Researcher: A histidine on a loop of the target offers both its ring and its backbone to this nanobody. The target is a Roadblock/LAMTOR2 domain-containing protein from Chondromyces, possibly just one domain of it.

Target: MLERRTRRSSLPREAVSLLLEAAATRSGAQATALADHHGLLVGGAGHACDLEQLAALGTHRARLGPDPAPSDELLEAFTCGEDLYASPLGLGRDVYYLISLGARVRRHRDIEAGLLRILASS

Starting nanobody: QVQLVESGGGLVQAGGSLRLSCAASGFIFSSSITHWYRQAPGKEREWVAAINWRIGSTHYADSVKGRFTISRDNAKNTVYLQMNSLKPEDTAVYYCNVSWFGYGARLLEYWGQGTQVTVSS

Computed backbone of the complex, before any changes:
């Protein structure tokens, strides 16, 4: 049974979310999420979207694993009909996934450096 | 363990209406999607409609748009499919399915047993 017991905001999660909010605004994305290698939400921004499920969906899509691809209908339901963008993002020696809806968040050095600094301090 | 029970099927004349229910027991996480599928004899199962439990957004196959409405009752942990203006080609076993992404970004799905809808001409 999967439980989601993280009800408190950590300082790193809030910092990731603020950084991603700014990046989403610059890119025109309606929502964005950073997921860890398990597909768990590290931080994100956007409303009218379930960020926890977006993080998992994007991770599933970007990770070429053995699991079957979701149907087009399931994807549309989770994305509310918006285009889904997902790609791996290496931060130090760890792999994360950067996910967005509506537009791709451009991966500038400032974004990667900021994320690395936030996640390394934790 | 999630258990899904469909009900509300039956025999109806063309042009008539039926309301199907999908009652869930166990749990449905707030992020799940409930789908309705149908399968006519000798045909492949086809998707009909979906609703996102958390946000309530709805999606429909073109063949049922304007005639079918999917909805939810959070207090009863139940999803409904209101089927109006029924046609003989809507005859099928209707199944509900619940899906969400669990730990490790794995897609999880559960299916109900189905309920028969028969539309006579």
């Amino acid at each position: 049974m999967l439980e989601r017991r993280t009800r408190r905001s950590s300082l790193p999660r809030e910092a990731v979310s603020l950084l991603l909010e700014a990046a989403a605004t610059r890119s025109g994305a309606q929502a964005t999420a950073l997921a860890d290698h398990h597909g768990l939400l590290v931080g994100g921004a956007g409303h009218a979207c379930d960020l926890e499920q977006l993080a998992a969906l994007g991770t599933h899509r970007a990770r070429l694993g053995p699991d079957p691809a979701p149907s087009d209908e399931l994807l549309e339901a989770f994305t509310c009909g918006e285009d889904l963008y997902a790609s791996p993002l290496g931060l130090g020696r760890d792999v994360y996934y950067l996910i967005s809806l509506g537009a791709r968040v451009r991966r500038h050095r400032d974004i990667e450096a900021g994320l690395l600094r936030i996640l390394a301090s934790s | 363990q999630v258990q899904l029970v469909e009900s509300g099927g039956g025999l109806v004349q063309a042009g008539g209406s039926l309301r199907l229910s999908c009652a869930a027991s166990g749990f449905i996480f707030s992020s799940s999607i409930t789908h309705w599928y149908r399968q006519a004899p000798g045909k492949e199962r086809e998707w009909v409609a979906a609703i996102n439990w958390r946000i309530g957004s709805t999606h429909y196959a073109d063949s049922v748009k304007g005639r079918f409405t999917i909805s939810r009752d959070n207090a009863k942990n139940t999803v409904y499919l209101q089927m109006n203006s029924l046609k003989p080609e809507d005859t099928a076993v209707y199944y509900c399915n619940v899906s969400w992404f669990g730990y490790g970004a794995r897609l999880l799905e559960y299916w109900g047993q189905g309920t028969q809808v028969t539309v006579s001409s």

Numbering runs sequentially along each chain, with no antibody scheme. How do the two meet?

Modeller: All structures and binding outcomes here are computed, and none is measured. That histidine, the target's His38, meets the binder's CDR3 loop, which also lies against the helix bearing Ala56, Thr59 and His60. CDR1 and CDR3 share a greasy target patch of Leu74, Ala77 and Phe78, while CDR2 reaches the target's Asp50. The starting nanobody is our baseline, the design to beat.

Researcher: What about isoleucine in place of the binder's Phe27, tyrosine in place of Asn52 and proline in place of Gly102?

Modeller: That design is predicted to bind much more weakly, with no reliable placement on the target. Of the original residues, only Asn52 in CDR2 makes contact, grazing the target's Ala77. Tyrosine may crowd that spot, or proline may distort CDR3.

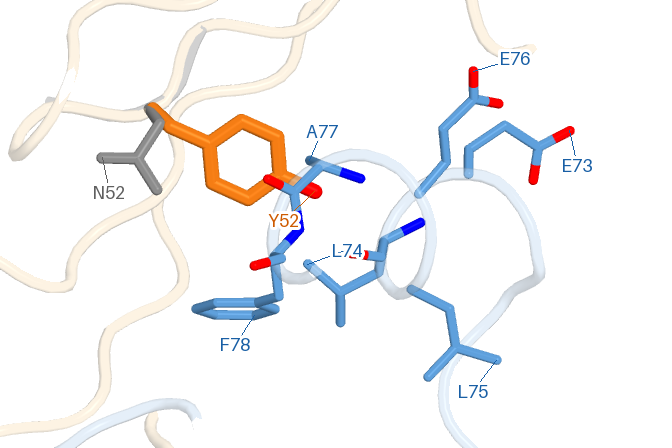
Tyr52, overlaid on the baseline pose near target Glu73 to Phe78, with the old side chain gray, the new orange and the target blue. Throughout, dashed lines are the polar contacts of just the one model drawn; the discussion ignores those that don't recur across predictions.

Researcher: And tryptophan in place of Tyr103, with arginine in place of Gly104?

Modeller: These CDR3 substitutions are predicted to weaken binding. Tyr103 hydrogen-bonds to the target's His38 and rests against Leu40, whereas tryptophan finds no lasting partner. Arg104 keeps glycine's backbone bond to the target's Arg63 but loses the one to His38, and the like charges may repel.

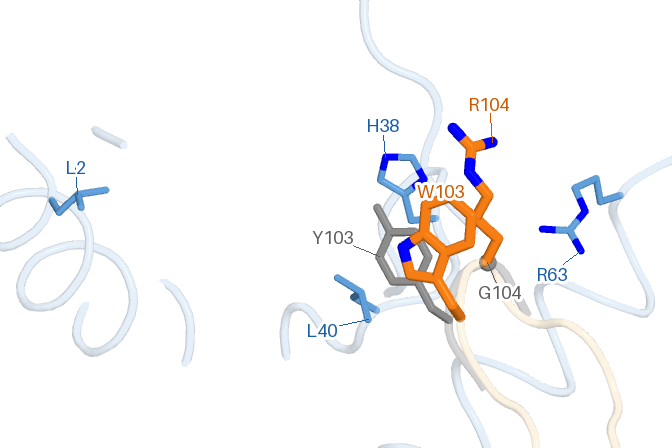
Trp103 and Arg104 with target His38, Leu40 and Arg63.

Researcher: How about tryptophan in place of Phe29, proline in place of Arg106 and lysine in place of Leu107?

Modeller: The trio is predicted to be strongly deleterious, leaving the binding geometry uncertain. Phe29 has no regular partner and Arg106 only brushes the target's Asp67, but Leu107 covers its Pro70 and Leu74. A charge probably suits that oily surface poorly, though proline could also bend CDR3.

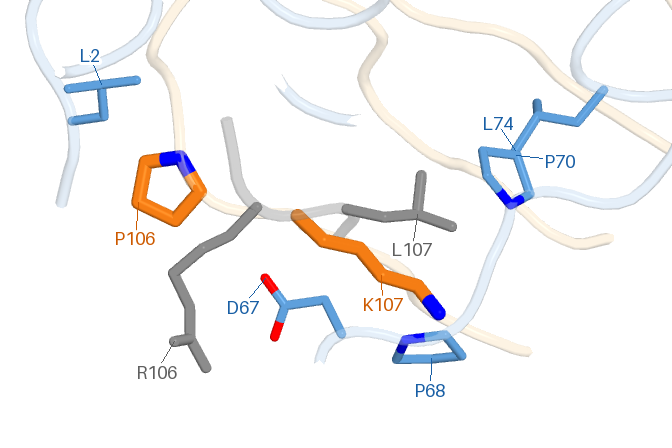
Pro106 and Lys107, overlaid on the baseline pose near target Asp67, Pro70 and Leu74.

Researcher: What happens with phenylalanine in place of Ile33 and threonine in place of Tyr103?

Modeller: The design is predicted to bind more weakly. In CDR1, Phe33 keeps isoleucine's contacts with the target's Ala77 and Phe78 but loses Leu74. Thr103 seems too short to reach the target's His38, and the binder's Gly104 loses its backbone bond there too. A new salt bridge from the binder's Arg54 to Glu52 apparently cannot compensate.

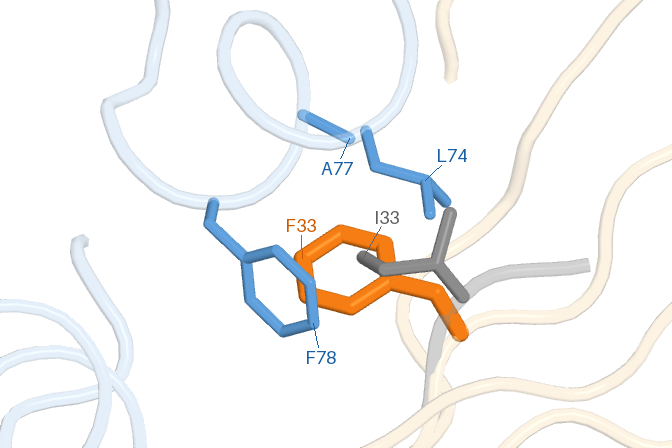
Phe33 beside target Leu74, Ala77 and Phe78.

Researcher: Suppose we put phenylalanine in place of Ser57 and tryptophan in place of Leu107?

Modeller: Binding is predicted to weaken, and no dependable arrangement emerges. Ser57 in CDR2 skims the target's Ala77 and Cys80. Tryptophan stays hydrophobic but may be too broad for leucine's seat on the target's Pro70 and Leu74. Either ring could be responsible.

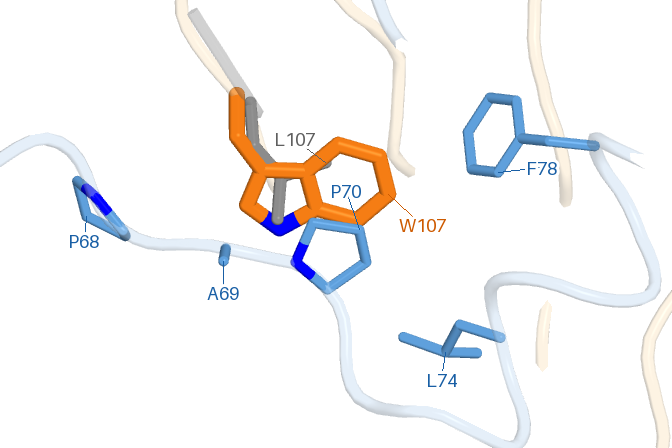
Trp107 near target Pro70, Leu74 and Phe78.

Researcher: What of lysine in place of Ser31 and tryptophan in place of Phe101?

Modeller: Together they are predicted to be deleterious, and the new contacts are uncertain. Ser31 in CDR1 hydrogen-bonds to the target's Asp50, while Phe101 in CDR3 nestles among its Ala56, Leu57, His60 and Phe78. Lysine might forfeit that short-range bond, and tryptophan might overfill the hollow.

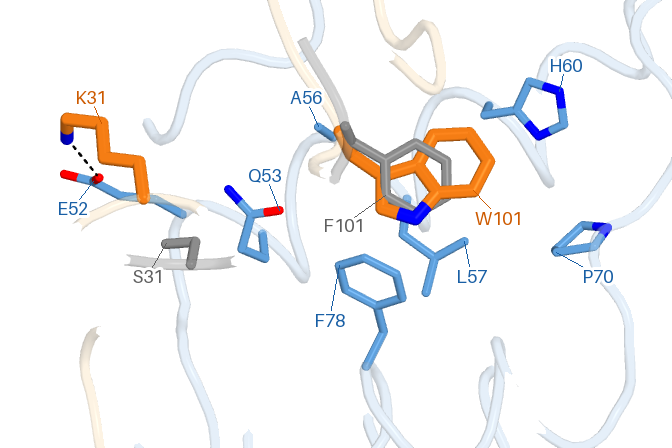
Lys31 and Trp101 with target Gln53, Ala56, Leu57, His60 and Phe78.

Researcher: And tyrosine in place of Phe27, with lysine in place of Ser99?

Modeller: This pair is predicted to weaken binding, without a convincing docked structure. Phe27 in CDR1 has no persistent contact, but Ser99 in CDR3 sits against the target's Leu74, probably an awkward place for a long, charged side chain.

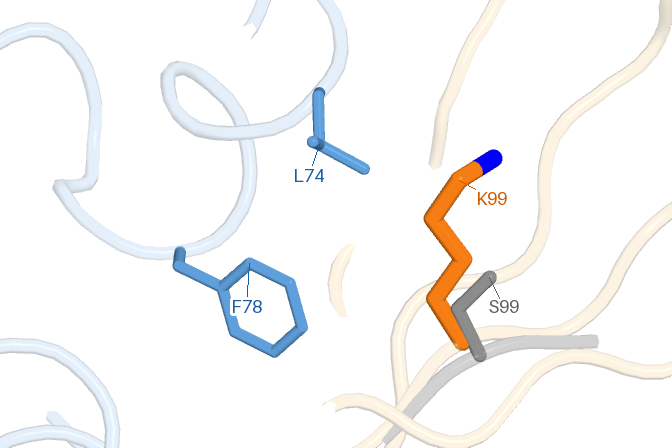
Lys99 near target Leu74 and Phe78.

Researcher: What if tyrosine in place of Phe27 comes with histidine in place of Ser30 and asparagine in place of Ser57?

Modeller: That combination is predicted to be neutral, so the baseline stays. Tyr27 remains unengaged, His30 newly grazes the target's Glu52, and Asn57 skims Ala77 and Cys80 as serine does. The binder's Ser99 slips off Leu74. Tyr27 being tolerated here points to Lys99 as the previous design's likelier problem.

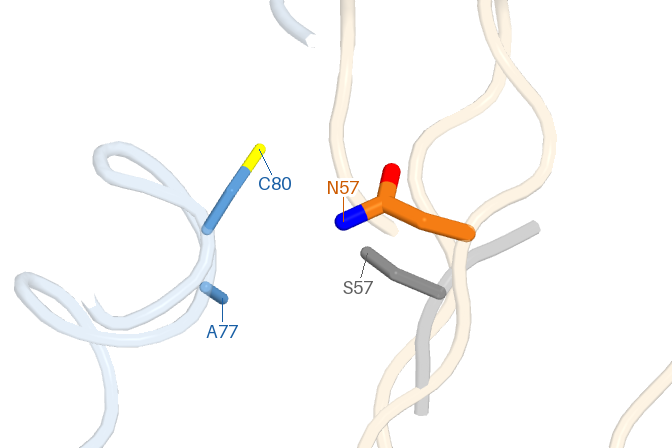
Asn57 beside target Ala77 and Cys80.

Researcher: How about serine in place of Phe29, arginine in place of Ser57 and aspartate in place of Gly104?

Modeller: The design is predicted to bind more tightly and becomes the baseline. Asp104 keeps the backbone bond to the target's Arg63, adds a salt bridge with it, and hydrogen-bonds to His38. Arg57 settles against the target's Cys80, while position 29 still has no partner. Contacts with the target's Leu40 and Ala77 thin, and the binder's Arg54 sits less snugly on Asp50. Charge pairing plausibly outweighs this, but no substitution is isolated.

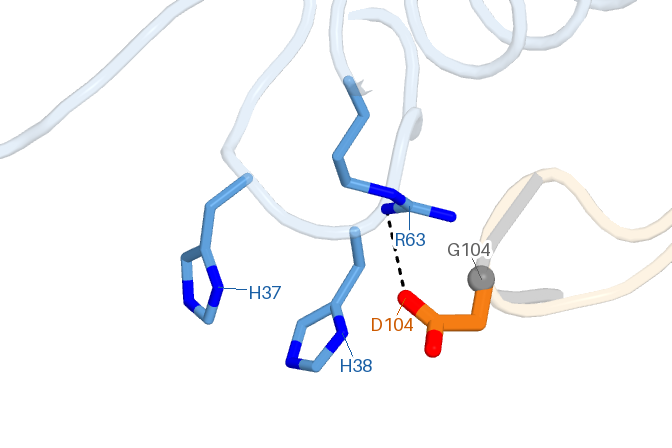
Asp104 with target His37, His38 and Arg63.

Researcher: From there, what about alanine in place of Ser99 and glutamine in place of Glu109?

Modeller: These are predicted to strengthen binding, and both carry forward. Ala99 keeps the contact with the target's Leu74, and Gln109 lies against it where glutamate only brushes it. Shedding a hydroxyl and a charge from CDR3 probably makes that leucine easier to bury. The binder's Arg54 also closes back onto Asp50.

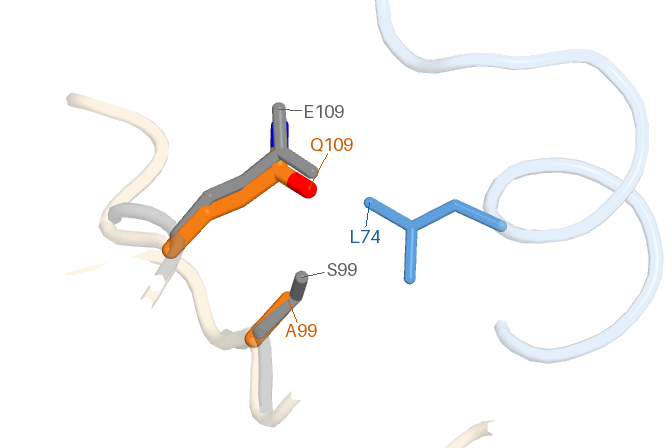
Ala99 and Gln109 around target Leu74.

Researcher: And aspartate in place of Asn52, with glycine in place of Ala105?

Modeller: Binding is predicted to be far weaker, with no trustworthy placement. Ala105 in CDR3 tucks against the target's Ala56, Thr59 and His60 and pairs its backbone with His38. Glycine removes the methyl group and may loosen the loop, while Asp52 could bring an unwelcome charge beside the target's Ala77.

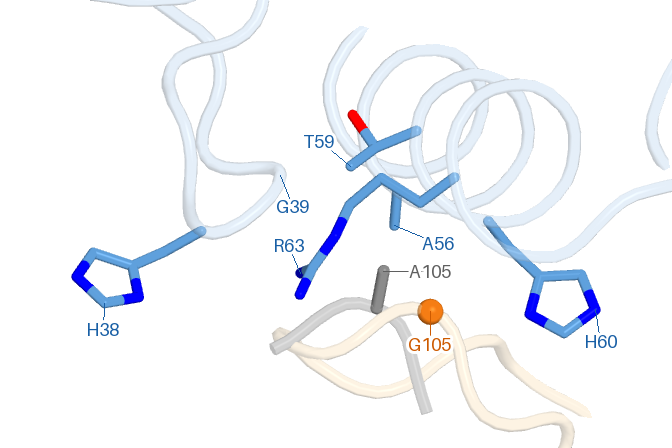
Gly105 near target His38, Ala56, Thr59 and His60.

Researcher: What about tyrosine in place of Asp104 and leucine in place of Ala105?

Modeller: They are predicted to be highly deleterious, leaving the complex poorly defined. Tyrosine cannot form aspartate's salt bridge with the target's Arg63. Leucine may be too large for alanine's niche, pushing the backbone away from the target's His38.

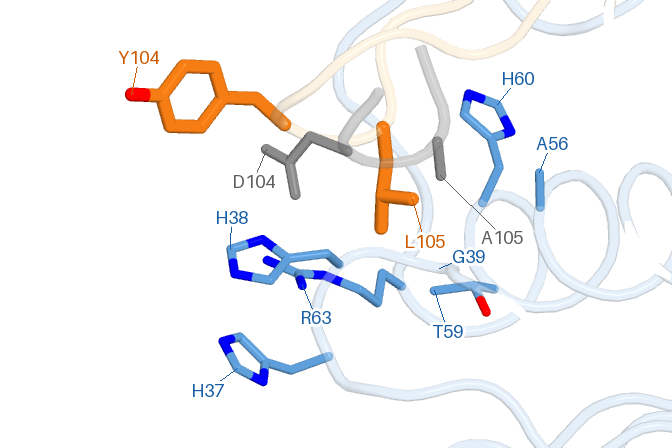
Tyr104 and Leu105 with target His38, Ala56, Thr59, His60 and Arg63.

Researcher: Consider threonine in place of Asn52, lysine in place of Phe101 and phenylalanine in place of Tyr103.

Modeller: This design is predicted to bind much more weakly, and its position is unresolved. Lysine replaces a ring enclosed by largely nonpolar target side chains, including Leu57 and Phe78, making it my main suspect. Losing the hydroxyl of Tyr103, which rests on the target's His38, or altering Asn52 beside Ala77 may contribute.

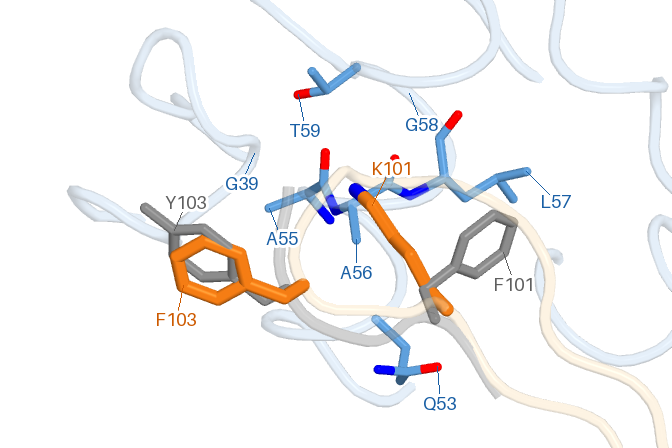
Lys101 and Phe103, overlaid on the baseline pose near target Gly39, Gln53, Ala56 and Leu57.

Researcher: What of phenylalanine in place of Ala99 and tryptophan in place of Asp104?

Modeller: The pair is predicted to weaken binding greatly, and no credible fit appears. Phenylalanine matches the greasiness of the target's Leu74 but may lack room where alanine fits. Tryptophan gives up the charge that pairs with the target's Arg63.

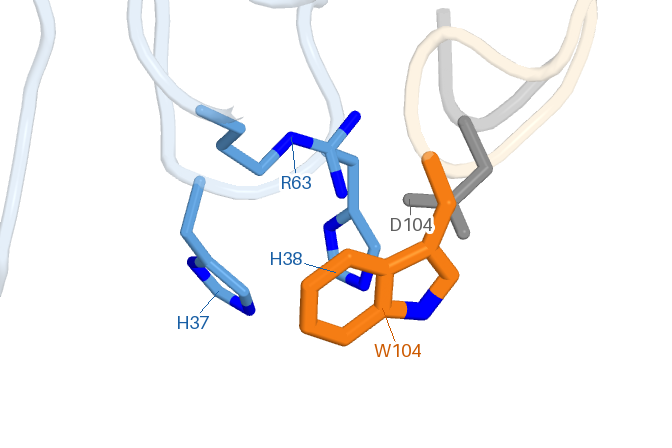
Trp104 near target His37, His38 and Arg63.

Researcher: And valine in place of Ile33, with lysine in place of Arg54?

Modeller: These substitutions are predicted to be beneficial, and they join the baseline. Val33 touches the target's Ala77 and Phe78, as isoleucine does, and Lys54 in CDR2 preserves the salt bridge with Asp50. The unchanged contacts do not explain the gain.

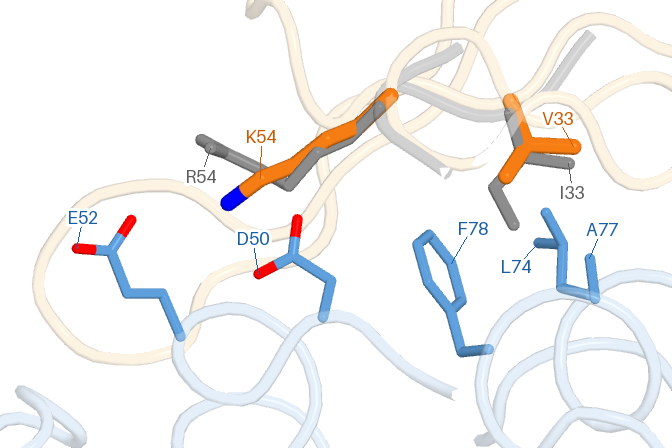
Val33 and Lys54 with target Asp50, Ala77 and Phe78.

Researcher: How about lysine in place of Arg57, aspartate in place of His59 and glycine in place of Phe101?

Modeller: That design is predicted to bind far more weakly, with no clear docking arrangement. In the baseline, Arg57 forms a salt bridge with the target's Glu76, and His59, also in CDR2, lies against that same acid. Aspartate may repel it, lysine may pair differently, and glycine would leave Phe101's hollow empty.

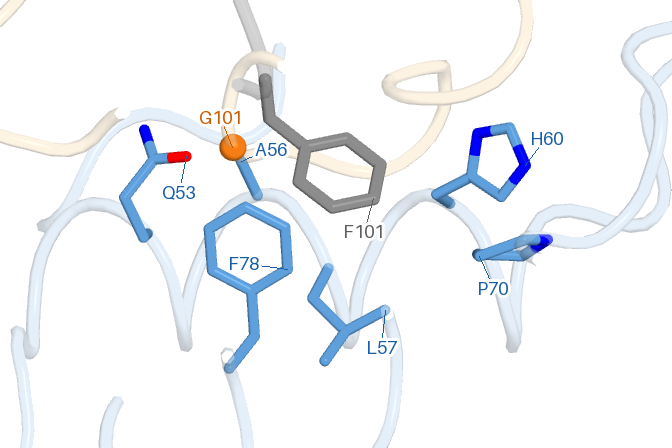
Gly101, overlaid on the baseline pose near target Ala56, Leu57, His60 and Phe78.

Researcher: Which design comes out best overall?

Modeller: The one carrying Ser29, Val33, Lys54, Arg57, Ala99, Asp104 and Gln109. It is predicted to bind much more tightly than the starting nanobody, with a confidently modelled interface.

Final nanobody: QVQLVESGGGLVQAGGSLRLSCAASGFISSSSVTHWYRQAPGKEREWVAAINWKIGRTHYADSVKGRFTISRDNAKNTVYLQMNSLKPEDTAVYYCNVAWFGYDARLLQYWGQGTQVTVSS

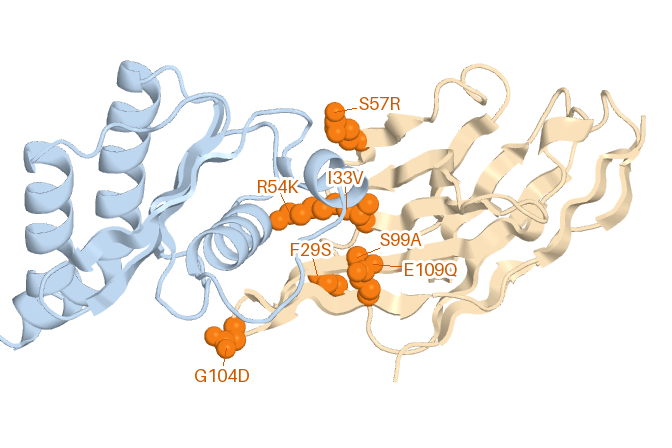
The whole final complex, with the target pale blue, the binder pale orange and side chains that differ from the start as orange spheres.

Researcher: So what does this target want from a binder?

Modeller: The predictions favor a closely fitted CDR3: Phe101 in the hollow by the target's Leu57 and Phe78, Tyr103 on His38, and little Ala105 against the helix, its backbone bonded to His38. Around the target's Leu74, they favor small Ala99, aliphatic Leu107 and uncharged Gln109, with compact Val33 on neighbouring Ala77 and Phe78. The binder's His35 and framework Trp47 contact Glu73, though neither is varied here.

They also favor complementary polar groups: the binder's Asp104 opposite Arg63, Arg57 opposite Glu76, and Lys54 and Ser31 at Asp50. Designs with bulky residues at binder positions 33, 99, 104, 105 or 107, lysine on the greasy surfaces, or replacements for Phe101, Tyr103 or Ala105 are all predicted to bind more weakly. Because the substitutions come in groups, each single-position preference remains an inference.